# Editing a nanobody against a cupin domain-containing protein

The target was a cupin domain-containing protein, or possibly one domain of it.

Target sequence: MPRNVDRSLTGRIGRVTGRVGPGTIGEVMLPFRGGTSAFHAHPFDKTSIFAVGDEVLVIYYEPPQTVYVDELPDVLRHEPTEPRR

Starting nanobody: QVQLVETGGGLVQPGGSLRLSCTASGYNIEDYTHNWVRQAPGKGLEWLSGINGGSGKTYYVDSVKGRFTISRDNAKNTLYLQMNSLQPDDTAVYFCARKRRRPLPDSGGYWGQGTQVTVSS

Nothing here was measured: the structures and the effects on binding are computed predictions, best read as plausible estimates.

1. A97W+G108D changed two small residues in the nanobody's CDR3 loop. Ala97 rested against the target's Val75, while Gly108 had no consistent partner. The variant was expected to be a far weaker binder than the starting design, which remained the current lead. It could not be placed reliably on the target. Tryptophan may have been too large for the space beside Val75, though its effect could not be separated from the aspartate's.

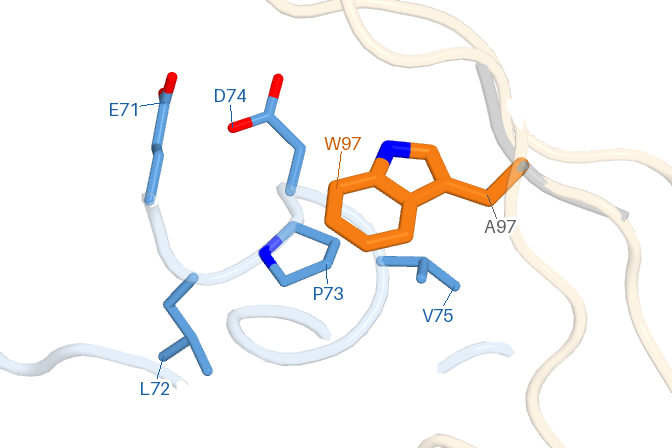
A97W overlaid on the earlier design's pose, with the old side chain in gray, the new one in orange and target residues Glu71 to Val75 in blue. Only one of the repeated predictions is pictured each time, with dashes for its possible hydrogen bonds; the discussion ignores those that don't recur across predictions.

2. N52R replaced a CDR2 asparagine that made no steady contact with the target. The prediction was for a stronger binder, and this variant became the current lead. Arg52 formed a salt bridge with the target's Asp70. Arginine is long and positively charged, which probably let it reach an acidic group that the short, neutral asparagine had left alone.

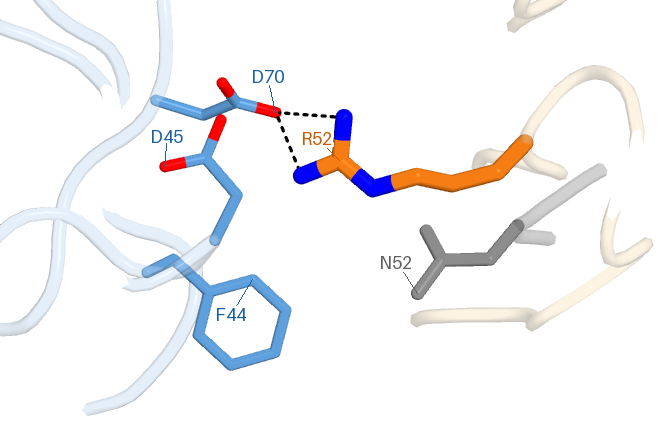
N52R with the target's Phe44, Asp45 and Asp70.

3. Y110V altered a CDR3 tyrosine that lay against the target's Arg84 and Arg85. Expected binding was about the same, and the edit was not kept. Val110 had no regular contact, and the binder's Lys99 lost its salt bridge to the target's Asp70. The tyrosine's packing apparently added little, a reminder that a visible contact need not be an important one.

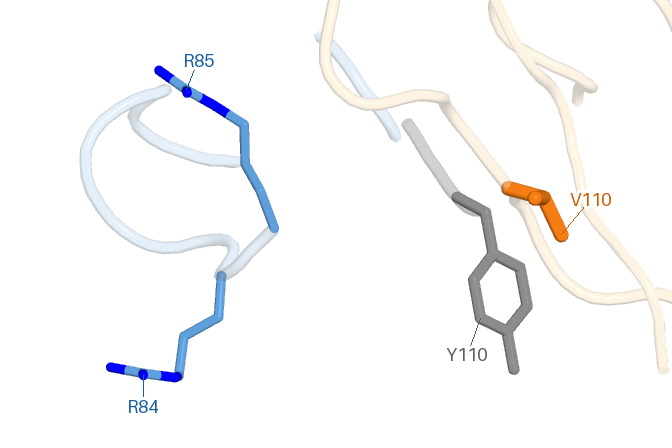
Y110V with the target's Arg84 and Arg85.

4. Y59W+R100D edited two loops at once. Tyr59 in CDR2 touched the target's Phe44 and Ile59, and Arg100 in CDR3 made salt bridges with the target's Glu71 and Asp74. This pair was expected to give a much weaker binder than the current lead, and no dependable binding arrangement emerged. Putting a negative charge beside two acidic residues is a likely cause, although the larger ring at position 59 may also have contributed.

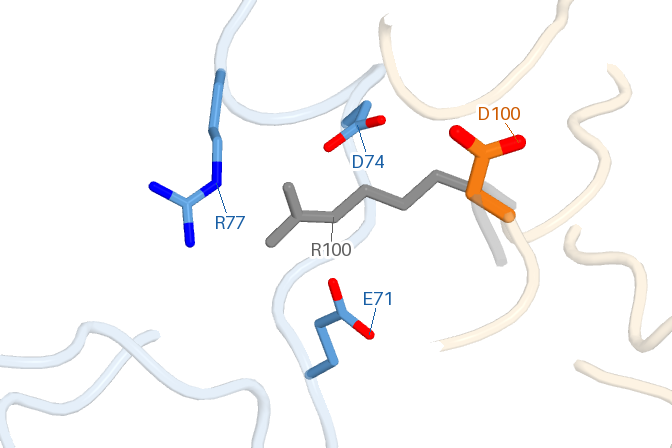
R100D with the target's Glu71, Asp74 and Arg77.

5. G109W put tryptophan in place of a CDR3 glycine whose backbone hydrogen-bonded to the target's Asp74 and Arg84. A far weaker binder was predicted, and the variant's position on the target was uncertain. Glycine lets a loop bend tightly and bring its backbone close to a partner, and a bulky ring plausibly interfered with that approach.

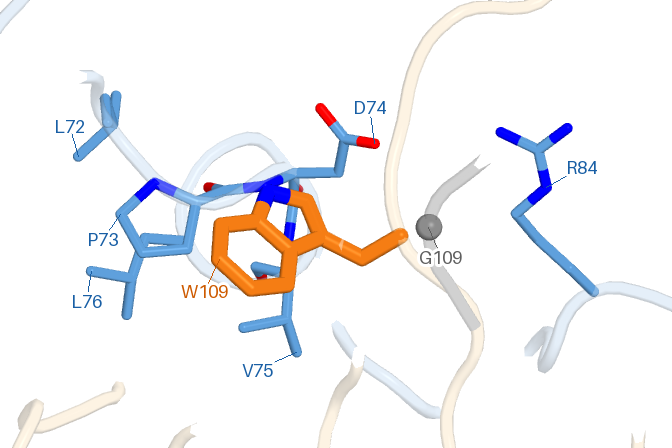
G109W overlaid on the earlier design's pose, with target residues including Asp74, Val75 and Arg84.

6. Y110D exchanged the CDR3 tyrosine lying on the target's Arg84 and Arg85 for aspartate. The result was expected to be a weaker binder. An acid might seem a good match for two arginines, but Asp110 ended up near the target's Asp74, and the binder's Arg100 lost its salt bridge to the target's Glu71. Since valine had been tolerated here, repulsion between like charges is a better explanation than loss of the ring.

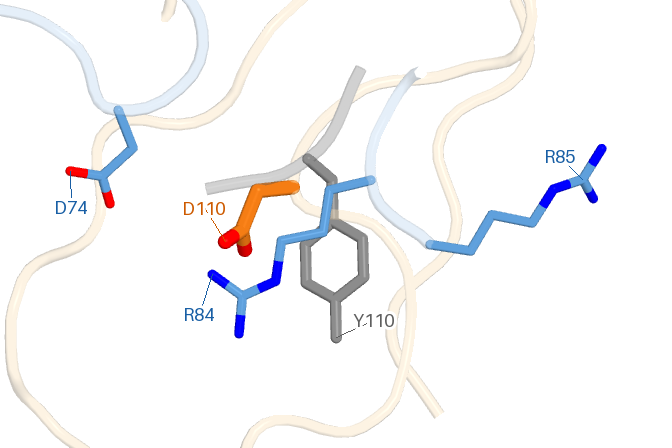
Y110D with the target's Asp74, Arg84 and Arg85.

7. R52K swapped the CDR2 arginine paired with the target's Asp70 for another positive residue. The lysine version was predicted to be a weaker binder, so Arg52 stayed. Lys52 only grazed the target's Asp45 and Asp70. Charge alone seemed insufficient: arginine reaches slightly farther, and its flat guanidinium group can offer a carboxylate two hydrogen bonds at once.

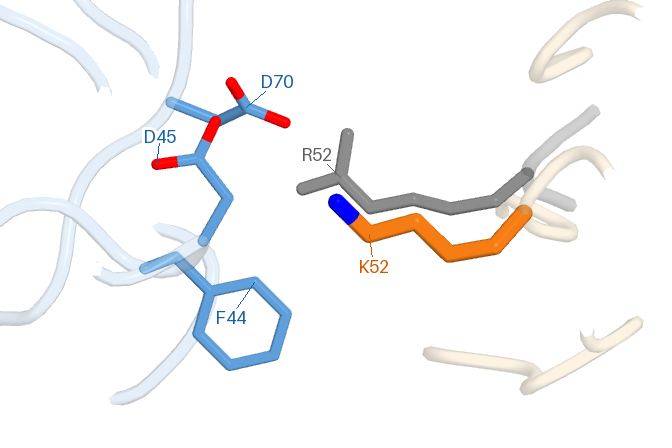
R52K with the target's Phe44, Asp45 and Asp70.

8. G109H gave a side chain to the CDR3 glycine that bonded through its backbone to the target's Asp74 and Arg84. Compared with the current lead, it was expected to be a weaker binder. His109 leaned on Asp74 and hydrogen-bonded to it, but the binder's Tyr110 and Trp111 lost their packing against the target's Arg84 and Pro83, respectively. Making room for histidine probably disturbed the neighboring residues more than its own contacts could repay.

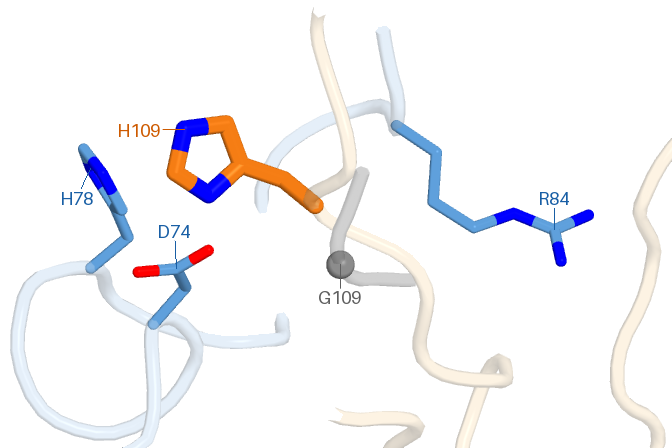
G109H with the target's Asp74, His78 and Arg84.

9. N35F+R102A enlarged Asn35 in CDR1, which just brushed the target's Pro73, and trimmed Arg102 in CDR3, which formed a salt bridge with the target's Glu71. The expectation was a much weaker binder, and the complex was too uncertain for its contacts to be read. Alanine cannot keep the salt bridge, and phenylalanine may have crowded the interface. Either change, or both, could account for the drop.

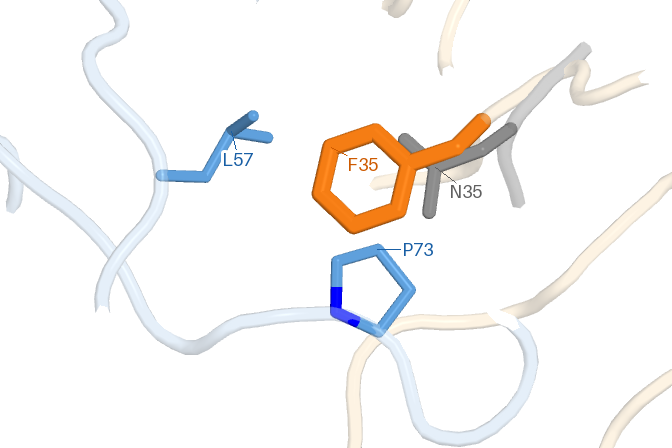
N35F with the target's Leu57 and Pro73.

10. N35I+Y110E replaced the same CDR1 asparagine at the edge of the target's Pro73, along with the CDR3 tyrosine beside the target's Arg84 and Arg85. This variant was expected to be a far weaker binder and had no convincing placement. Glutamate may have been repelled by the target's Asp74, as aspartate seemed to be. However, position 35 was never edited alone, so the isoleucine's share is unknown.

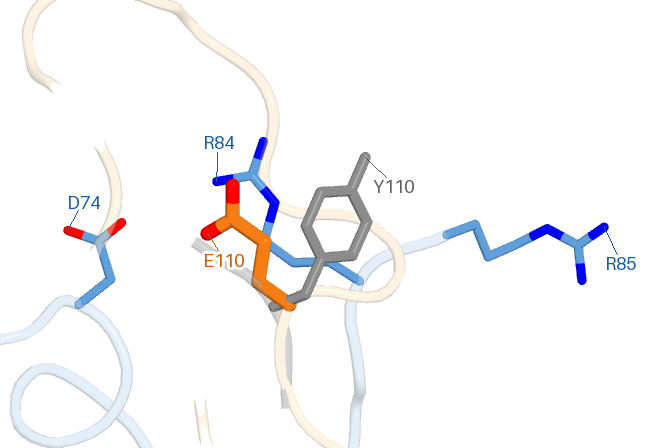
Y110E overlaid on the earlier design's pose, with the target's Asp74, Arg84 and Arg85.

11. A97Y+R102H changed two CDR3 residues, the alanine touching the target's Val75 and the arginine paired with the target's Glu71. A much weaker binder was predicted, with no reliable picture of the complex. Tyrosine could have overfilled the alanine's space, while histidine, shorter and mostly uncharged, is a poor substitute for arginine in a salt bridge. The variant did not distinguish these explanations.

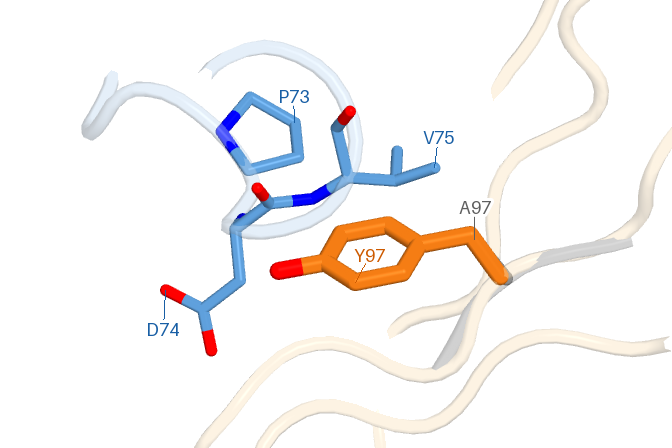
A97Y overlaid on the earlier design's pose, with the target's Pro73, Asp74 and Val75.

12. K57F+K99Q removed two lysines. Lys57 in CDR2 made only glancing contact with the target's Phe44, while Lys99 in CDR3 formed salt bridges with the target's Asp70 and Glu71 and lay along the latter. The variant was expected to be a stronger binder, and both edits joined N52R in the current lead. Phe57 packed against Phe44, and Gln99 hydrogen-bonded to Glu71 and touched the target's Pro73. Nearby, the binder's Trp47 and Tyr59 took over from its Val61 in contacting the target's Thr10, giving up the target's Ile59 and Phe44, respectively. Pairing two aromatic rings may have helped while glutamine preserved a polar link, but neither edit was tested alone.

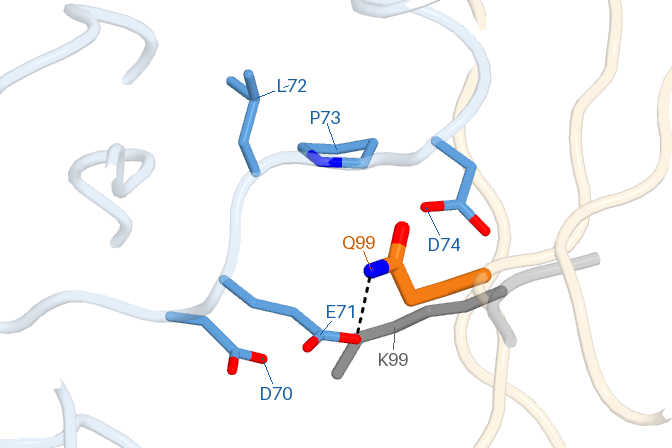
K99Q with target residues Asp70 to Asp74.

13. F57L+G109M altered the CDR2 phenylalanine resting on the target's Phe44 and the CDR3 glycine whose backbone bonded to the target's Asp74. Together they were expected to make a weaker binder. The nanobody shifted, leaving Leu57 without a steady partner and Met109 against the target's Asp74, Val75 and Pro80. Its gains included a salt bridge from Arg52 to the target's Asp45, but its Leu45 left the target's Pro80, and its Trp47 and Tyr59 left the target's Thr10. Leucine may have lacked the ring's reach, and methionine may have pushed the binder out of position.

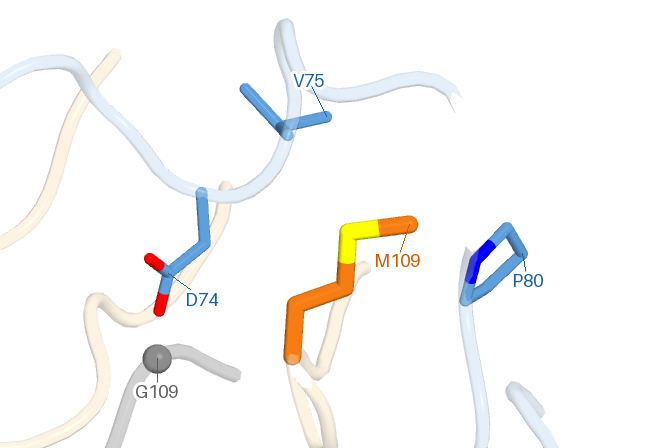
G109M with the target's Asp74, Val75 and Pro80.

14. R52P substituted proline for the CDR2 arginine, which by now touched the target's Phe44 as well as pairing with its Asp70. The prediction was for a far weaker binder. Pro52 made no lasting contact, and the binder's Tyr59 and Tyr110 parted from the target's Thr10 and Arg85, respectively. Proline both removes the charge and constrains the backbone, which may explain why it cost more than lysine had.

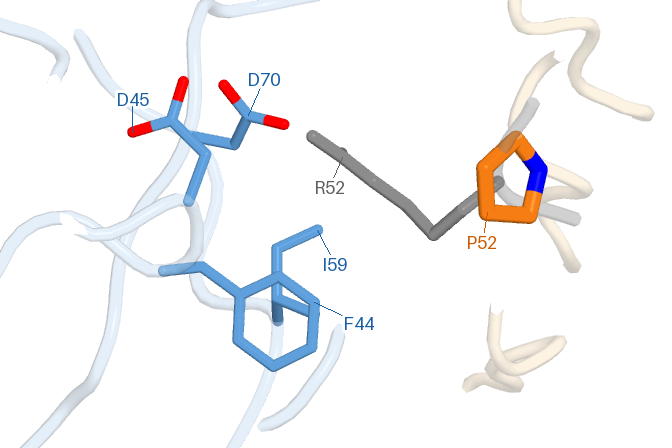
R52P with the target's Phe44, Asp45, Ile59 and Asp70.

15. A97T modestly enlarged the CDR3 alanine next to the target's Val75. It was expected to be a much weaker binder than the current lead. Thr97 still touched Val75, but the nanobody moved. New contacts appeared, including a hydrogen bond from Tyr59 to the target's Asp70 and a salt bridge from Arg102 to the target's Asp54. Meanwhile, the binder's Leu45, Arg52 and Tyr59 lost their packing against the target's Pro80, Phe44 and Thr10, respectively. Even a small branched side chain seemed too much for this spot.

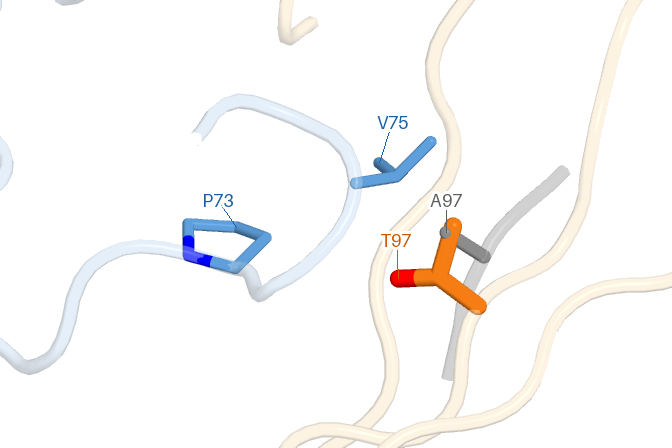
A97T with the target's Pro73 and Val75.

16. A97R placed a long, charged side chain where alanine met the target's Val75. A far weaker binder was expected, and no trustworthy fit to the target was found. Arginine had suited position 52, where it reached an acid, but here it would have faced a nonpolar residue in what appeared to be a tight space. Crowding would also fit the tryptophan, tyrosine and threonine results.

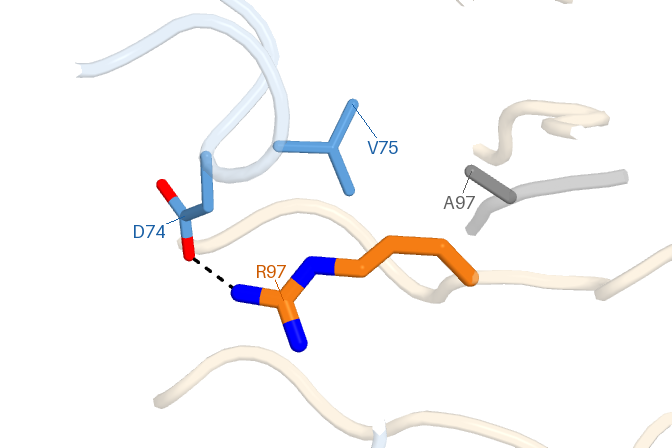
A97R with the target's Asp74 and Val75.

17. G108E introduced glutamate at a CDR3 glycine that scarcely reached the target's Asp74. This variant was expected to be a stronger binder and became the current lead. Glu108 formed a salt bridge with the target's Arg84. The binder's Phe57 and Arg100 also gained packing against the target's Ile59 and Glu71, respectively, and its Gln99 left the target's Pro73 and hydrogen-bonded to the target's Asp70. The new charge pair is the likeliest reason for the gain. Aspartate had been tried here only alongside A97W, so whether the shorter acid could do the same remained open.

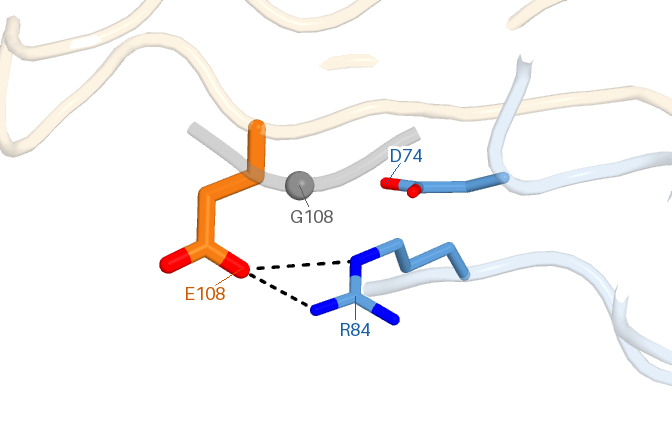
G108E with the target's Asp74 and Arg84.

The best design overall carried N52R+K57F+K99Q+G108E. It was expected to be a far stronger binder than the starting nanobody, and its interface was predicted with confidence.

Final sequence: QVQLVETGGGLVQPGGSLRLSCTASGYNIEDYTHNWVRQAPGKGLEWLSGIRGGSGFTYYVDSVKGRFTISRDNAKNTLYLQMNSLQPDDTAVYFCARQRRRPLPDSEGYWGQGTQVTVSS

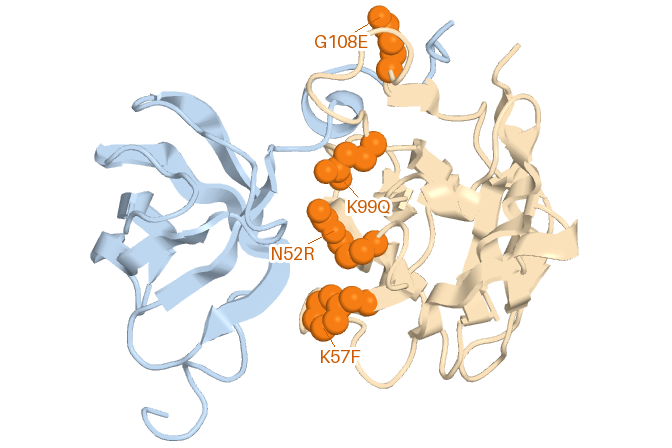
The whole final complex, with the target in pale blue, the binder in pale orange and the side chains that differ from the start as orange spheres.

Against this target, the predictions favor a nonpolar framework surface supported by well-placed charges in the loops. The binder's Val37, Leu45, Phe95 and Trp111 together covered the target's Val75, Leu76 and Pro80, while its Trp47 lay against the target's Thr10, Gly11, Leu57 and Leu76. These framework positions were never edited, so their role is inferred from contacts alone. In CDR2, the aromatic Phe57 and Tyr59 extended the packing over the target's Phe44 and Ile59.

Among polar residues, the clearest predicted preferences are arginine at binder position 52, facing the target's Asp70, and glutamate at 108, facing the target's Arg84. Arginines at 100 and 102 beside the target's Glu71 also look worth keeping, though they were only replaced in paired edits. Likewise, glutamine at 99 and phenylalanine at 57 are supported only as a pair.

The predictions also favor keeping the binder's Ala97 and Gly109, since every variant with a larger residue at either position fared worse, even when it made new contacts. They argue against lysine or proline at 52, and against an acid at 110, where tyrosine and valine served about equally well but a negative charge came close to the target's Asp74.